Q: Which surface of the target does the binder cover?

A: The target is an HTH crp-type domain-containing protein from Paracoccaceae. The binder, a nanobody, covers a pair of its short strands along with neighbouring loops and helices. The structures are computed, and each outcome reflects a model's rating of the interface rather than a measurement.

Q: Here is the target: MARTRAAEVDRDGRTEVLLERFAEHYPIYQYAFVEFVVDHLTDLARSFEGDLQKMLLLAVIGQRRLRAIREAGGDPRAVPAERMSVSASRLADVTGIPRESVRRKLARMEERGWIAQAADGGWFILADESGTDTRVRRDLAEVDLRSRRRVARLVADLEALCDRPGG

And here is the starting nanobody: EVQLVESGGGLVQAGGSLRLSCAASGSISSNNIMGWYRQAPGKQRVVVASINSKGRITYSNSVKGRFTISRDNAKNTVYLQMNSLKPEDTAVYYCWLADKYARAYWGQGTQVTVSS

In silico complex, binder last:
Amino acid sequence: MARTRAAEVDRDGRTEVLLERFAEHYPIYQYAFVEFVVDHLTDLARSFEGDLQKMLLLAVIGQRRLRAIREAGGDPRAVPAERMSVSASRLADVTGIPRESVRRKLARMEERGWIAQAADGGWFILADESGTDTRVRRDLAEVDLRSRRRVARLVADLEALCDRPGG
Amino acid sequence: EVQLVESGGGLVQAGGSLRLSCAASGSISSNNIMGWYRQAPGKQRVVVASINSKGRITYSNSVKGRFTISRDNAKNTVYLQMNSLKPEDTAVYYCWLADKYARAYWGQGTQVTVSS
């Protein structure tokens, strides 16, 4: 509570400064951000054969995995698959994708060896023999690298914007 | 700490049958998934069929109706009966197991060749 409150206050102050700079240089901010969004979504769409809904489903399962690993102290080898799984019903609820489409897209990702279904019916990302890496990560390594580069460029552009003279 | 031993591959003419077997040994959790992947030359390794310890079965569309997966939980062994084989089924077939911690283990692979 106290640490969270202190971090919240510091983040709020930094957020207000950034919002001021974005408003002062709005067309430059808008161009950098929209270019990032377009490039990023286009790359993801291409990487998922035009099916961004598959990407979204995989991302939700991936977030569940990352959260479970964090809650367990950071070691994925100690986390039961059931703690890292998401049901098809829950996936449909949180994404708004119809349940039949969810099931078809999950089957496609299962066929690639990215995910599997636990005994309780939930879906989880498969790890390799080491328990610390996944086929998903390996298959999407180039997409991840391009994504990190795009984020870094956006951060650099926005920081440069913040160094500009007022207005 | 999990070992998978495959058997039953070989050469067969189109329309024929083969039966693959895979025995798992070592530290095997009771809550696991066993199954078969295959990898054709120049292609990615893809799921053929899987079966969990409670009997839930999944088949890829390309083999549904022609292949039957089964398991013997007491022997930690999975079987794949492959009927009506087509040249497109030619691949290295890998047994695999996913344990309760989502770790995937792979066998060495067995070649299945279907001649036309």

Numbering is sequential along each chain, with no antibody scheme. What happens with the nanobody replacements T58I in CDR2 and A104V in CDR3?

A: Predicted binding is about the same. I58 rests against target E110, which threonine only grazes. V104 keeps the backbone hydrogen bond to target A127 and adds contact with L126. The extra packing brings no clear benefit, so the starting sequence remains the working design.

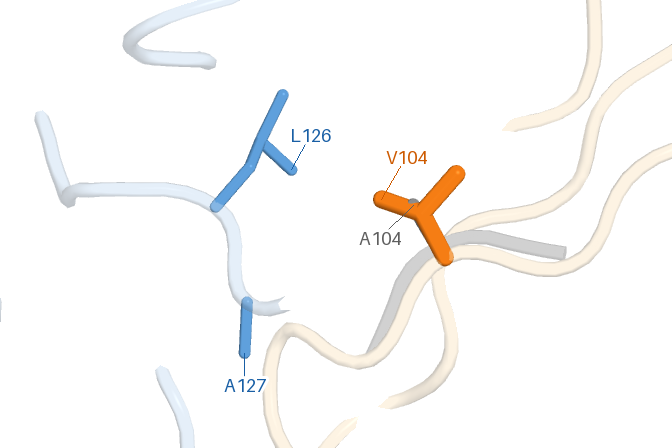
A104V beside target L126 and A127, with the old side chain gray, the new one orange and target residues blue. Each close-up shows one of several predicted models, with close polar atoms joined by dashes; a bond that most other predictions lack is treated as absent in the text.

Q: What about R103H in CDR3?

A: Predicted binding is weaker. Arginine lies against target E129 and G131, while histidine keeps G131 but trades E129 for R77. Losing a positive charge beside an acidic loop may explain this, though binder R56 also loses its hold on target Q117 as the CDR2 contacts shift.

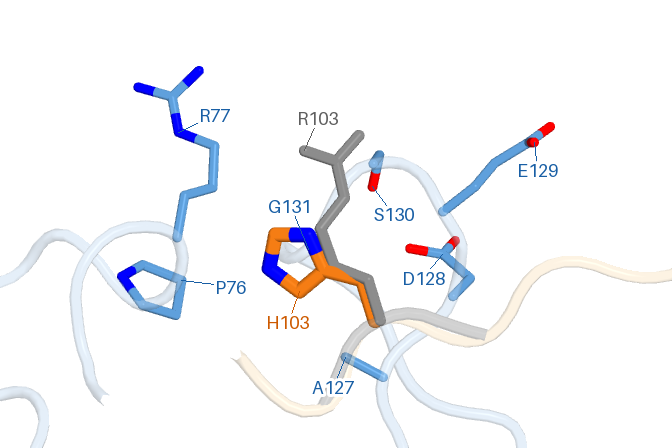
R103H with target R77 and the loop from A127 to G131.

Q: And I33S in CDR1 with R56I in CDR2?

A: The pair is predicted to be very harmful. It removes I33's hydrophobic contact with target F124 and R56's hydrogen bond to target Q117. The candidate cannot be placed reliably, so its contacts are unknown and neither replacement can be singled out.

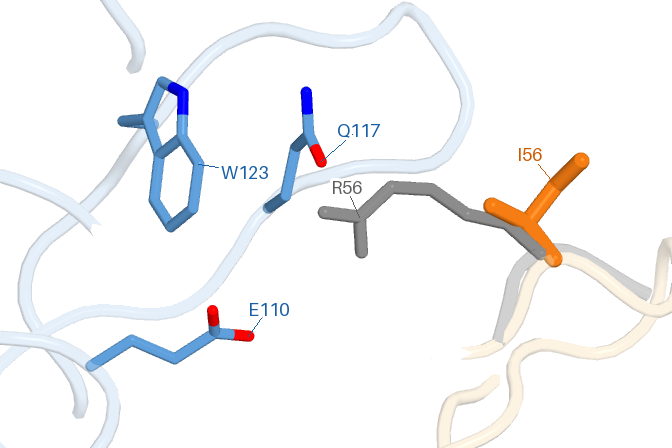
R56I near target E110, Q117 and W123, with the candidate overlaid on the earlier design's pose.

Q: How does T58S fare?

A: It leaves predicted binding essentially unchanged. Serine hydrogen-bonds to target E110, previously just brushed, and binder S60 meets target E111. The replacement is not adopted.

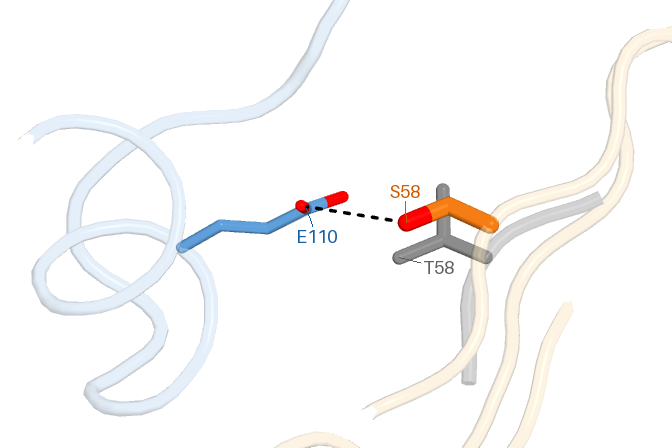
T58S beside target E110.

Q: What if CDR3 takes Y101W and R103Y?

A: Predicted binding is far weaker. In the working design, Y101 lies across target A78, V79 and P80, and R103 meets target E129 and G131. No dependable arrangement emerges for the candidate. A bulkier ring, the lost charge or both could be responsible.

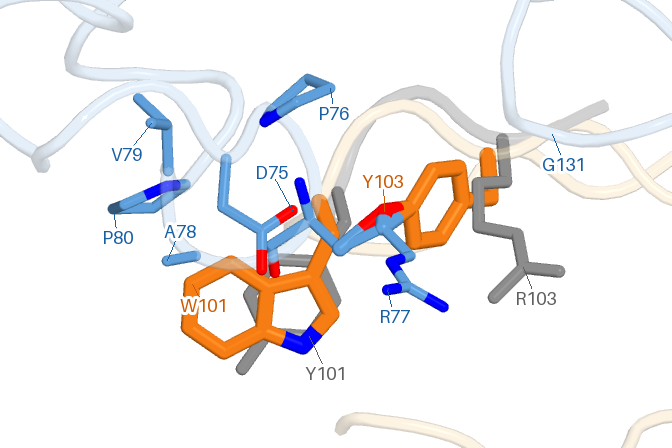
Y101W and R103Y with target D75 through P80 and G131.

Q: And K100Y with Y105H, also in CDR3?

A: Predicted binding is stronger, and this becomes the working design. Y100 preserves lysine's backbone hydrogen bond to target A81 and adds packing against P80, as aromatic rings often do with proline. H105 touches target E129, as tyrosine does, but also hydrogen-bonds to it. Binder S60 and A102 gain contacts with target E111 and A81, respectively. Either replacement, or both, may supply the benefit.

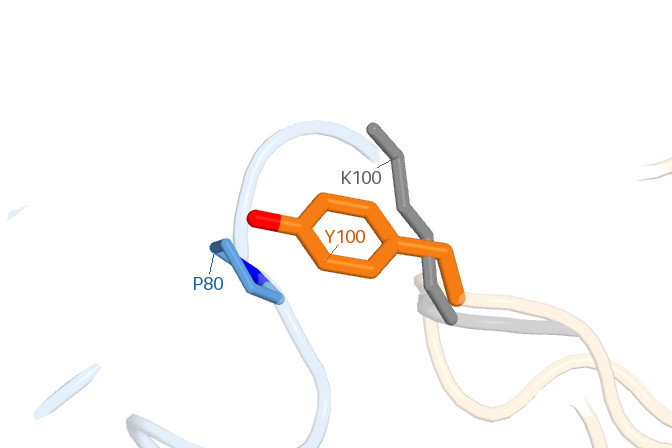
K100Y beside target P80.

Q: What does A104T do?

A: It is predicted to be helpful and is carried forward. Threonine retains the backbone pairing with target A127, adds a side-chain hydrogen bond to that residue's backbone and leans on L126, although binder H105 loses its packing against target E129. Similarly shaped valine also reaches L126, without benefit alongside T58I, which suggests that the hydroxyl matters.

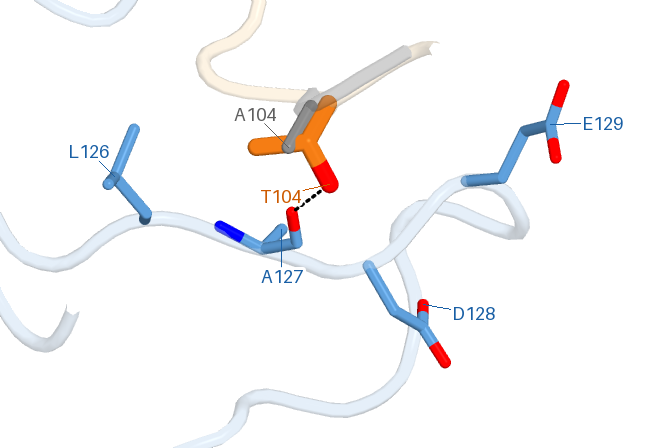
A104T with target L126 through E129.

Q: What about K54P in CDR2?

A: This is predicted to be harmless, but offers no gain and is not kept. Proline and lysine both touch target A119, so that contact apparently needs neither length nor charge.

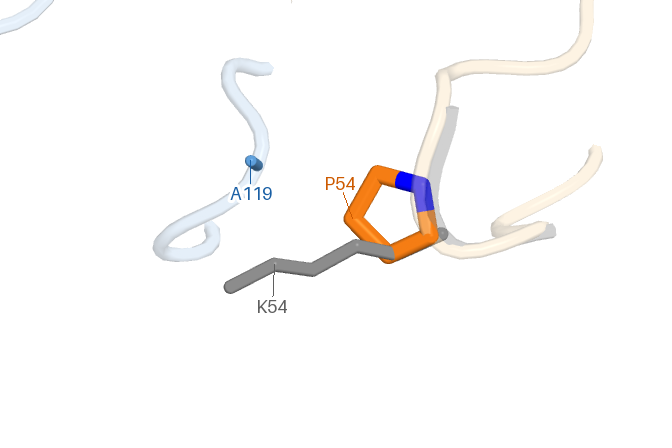
K54P beside target A119.

Q: And R56H?

A: Predicted binding holds steady. Here arginine rests against target Q117, whereas histidine hydrogen-bonds to it. The exchange seems even, and the working design keeps R56.

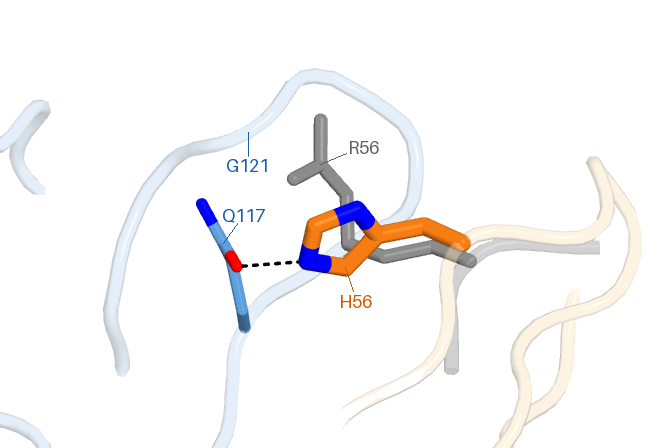
R56H with target Q117 and G121.

Q: What comes of A102L with T104N in CDR3?

A: Much weaker predicted binding. A102 sits against target A81 and F124, and both original residues pair with the backbone of target A127. The candidate docks differently: L102 meets target V60, V86, R90 and V94, with a backbone hydrogen bond to R67, while N104 has no stable partner. The larger side chains may not fit the original backbone pairing.

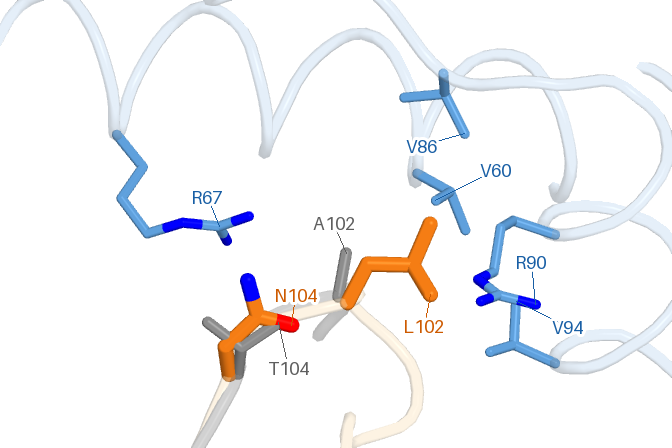
A102L and T104N with target V60, R67, V86, R90 and V94, the earlier binder overlaid on the candidate's pose.

Q: How about N52P and R56L in CDR2?

A: Together they are predicted to be very harmful. N52 skims target Q117 through A119, and R56 touches Q117. Neither new residue holds a consistent contact, and binder Q44 loses a hydrogen bond to target R135. Proline might distort the loop, but its effect is not isolated.

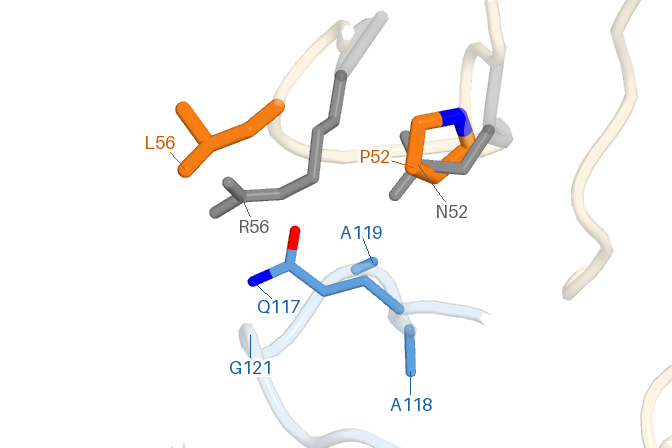
R56L and N52P with target Q117, A118, A119 and G121.

Q: And A102P with T104E?

A: Predicted binding is far weaker, with no trustworthy placement. Both original residues hydrogen-bond to the backbone of target A127. Proline has no backbone NH to donate, and glutamate would bring negative charge near target D128 and E129, so either could plausibly upset the pairing.

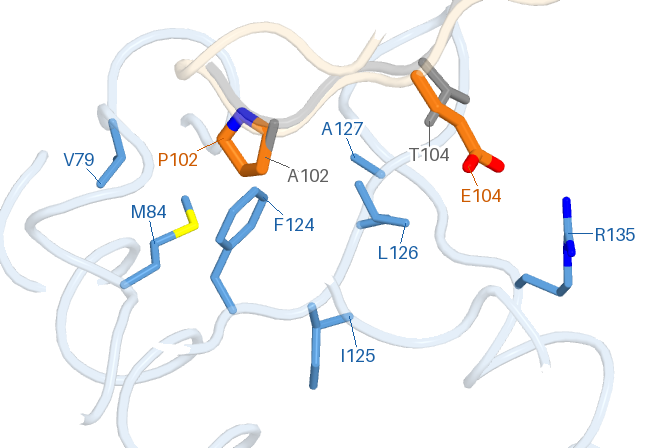
A102P and T104E with target V79, M84, F124 through A127 and R135.

Q: What happens with Y100I and R103Y?

A: This candidate also has much weaker predicted binding. It gives up Y100's ring against target P80 and R103's side chain against target G131, and its own contacts are uncertain. Both candidates containing R103Y fare badly, though each carries another replacement.

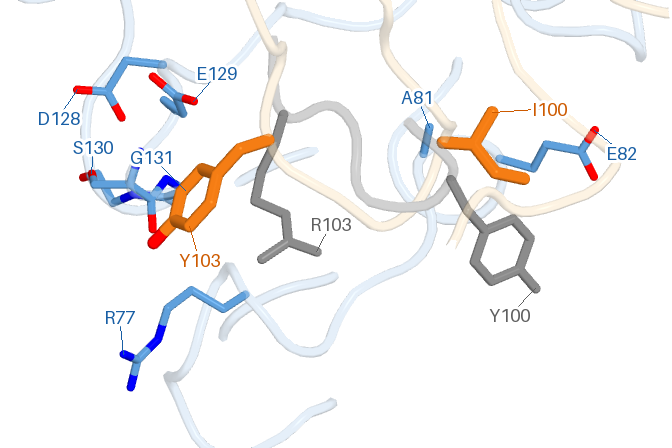
R103Y and Y100I near target R77, A81, E82 and D128 through T132, with the candidate overlaid on the earlier design's pose.

Q: What about T58S together with A98V in CDR3?

A: The pair is predicted to be helpful, and both enter the working design. Alanine scarcely reaches target L126, whereas valine presses against both F124 and L126. S58 keeps the hydrogen bond that T58 now makes to target E110 but loses the packing. Since T58S alone is neutral in the starting design, fuller coverage of the hydrophobic patch by V98 is the likelier cause.

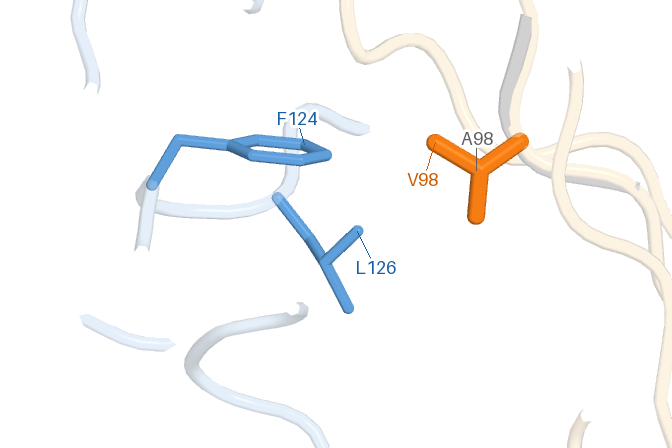
A98V with target F124 and L126.

Q: And I33L with R56Y?

A: Predicted binding becomes far weaker. Y56 reproduces arginine's packing and hydrogen bond with target Q117, but L33 loses isoleucine's contact with target F124 and only brushes A116. That points toward side-chain shape at binder position 33, without proving it.

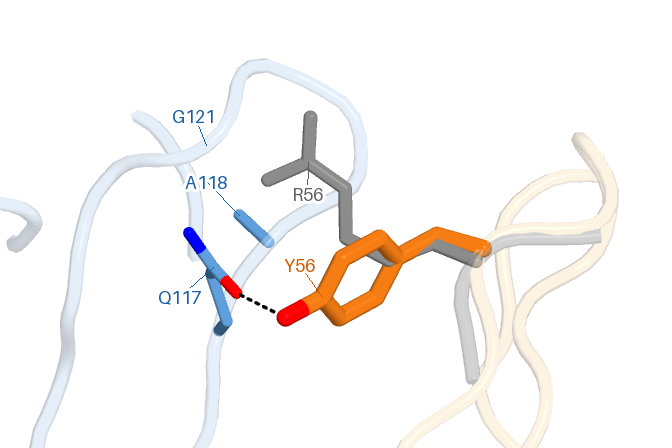
R56Y with target Q117, A118 and G121.

Q: What does R103N do alone?

A: It is predicted to be very harmful, leaving the binder's placement unresolved. Arginine's packing against target G131 hardly explains so large an effect. Its reach and positive charge near target D128 and E129 may matter, and histidine, tyrosine and asparagine all lack that combination.

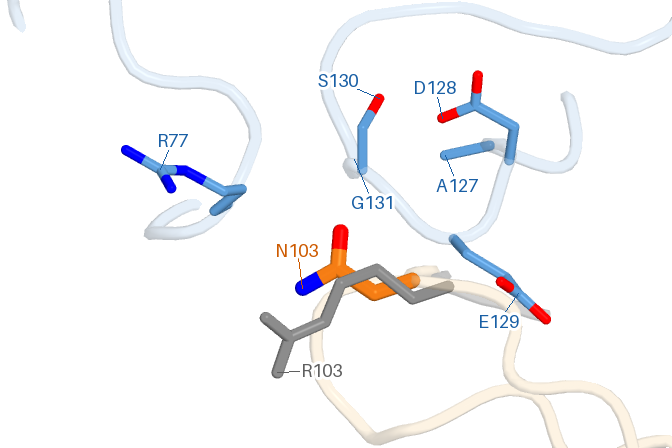
R103N with target R77 and A127 through G131.

Q: How do Y100E and A102G fare?

A: They are predicted to be harmless, and the working design stays as it is. Packing against target P80, A81 and F124 disappears at these positions, but the backbone hydrogen bonds to A81 and A127 survive. Those bonds may count for more than the side chains, which cautions against crediting Y100 alone for the earlier gain.

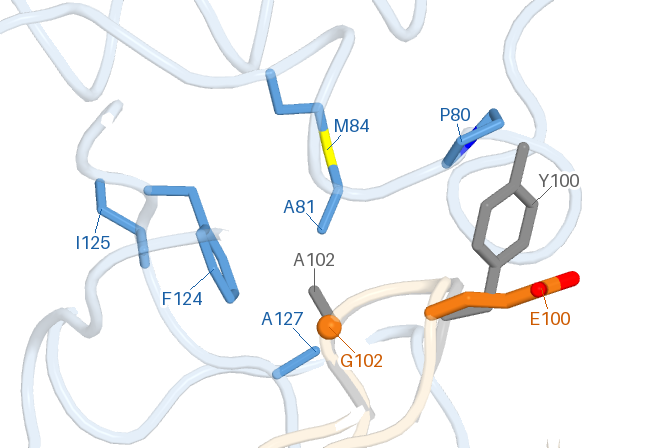
A102G and Y100E with target P80, A81, M84, F124, I125 and A127.

Q: And R56G?

A: There is little change in predicted binding, and R56 stays. Glycine gives up the hydrogen bond and packing with target Q117, while binder N52 settles against target A119, perhaps compensating. Arginine thus looks dispensable, shifting suspicion toward I33S, I33L and N52P in the earlier pairs.

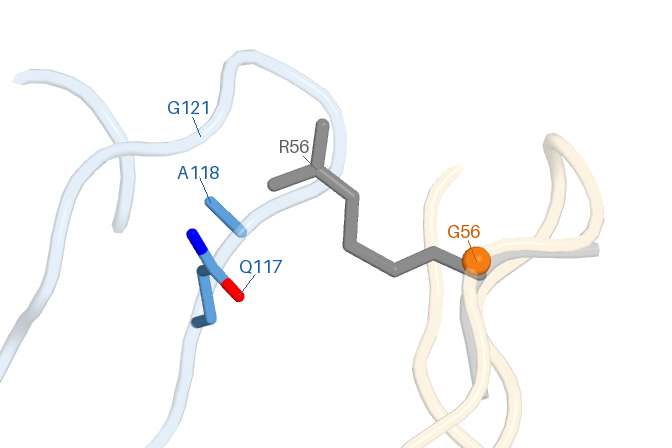
R56G with target Q117, A118 and G121.

Q: Which design comes out best overall?

A: The working design carrying T58S, A98V, K100Y, A104T and Y105H, whose predicted binding is far stronger than at the start and whose interface is modelled with confidence.

Its sequence is: EVQLVESGGGLVQAGGSLRLSCAASGSISSNNIMGWYRQAPGKQRVVVASINSKGRISYSNSVKGRFTISRDNAKNTVYLQMNSLKPEDTAVYYCWLVDYYARTHWGQGTQVTVSS

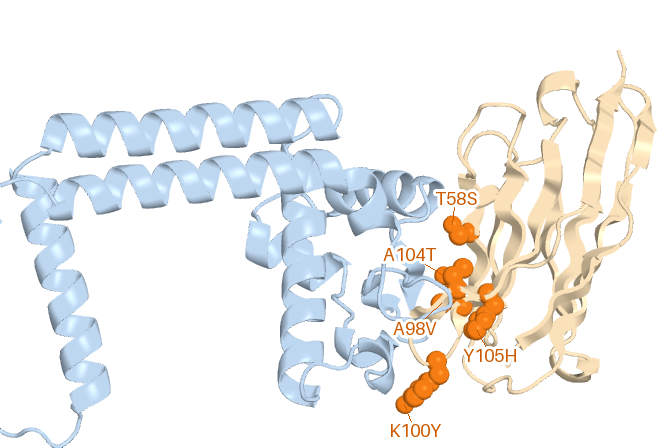
The whole final complex, with the target pale blue, the binder pale orange and side chains that differ from the start as orange spheres.

Q: So what does this target want from a binder?

A: The predictions favor a CDR3 whose backbone pairs with the target's: binder position 100 with target A81, and binder 102 and 104 with target A127, with 104 also reaching target E129. They favor a small residue at binder 102, threonine at 104 and arginine at 103. Branched hydrophobic side chains, binder I33 and V98, cover the target's F124 and L126 patch, while binder Y101 lies over target A78 through P80.

Binder N31 and framework residues Y37, R45 and V47 also make contacts, but no candidate varies them. Binder positions 54, 56 and 58 appear more permissive.

The predictions argue against replacing binder R103. With less certainty, because the evidence comes from paired replacements, they also discourage changing I33, proline at 52, tryptophan at 101, leucine or proline at 102, and asparagine or glutamate at 104.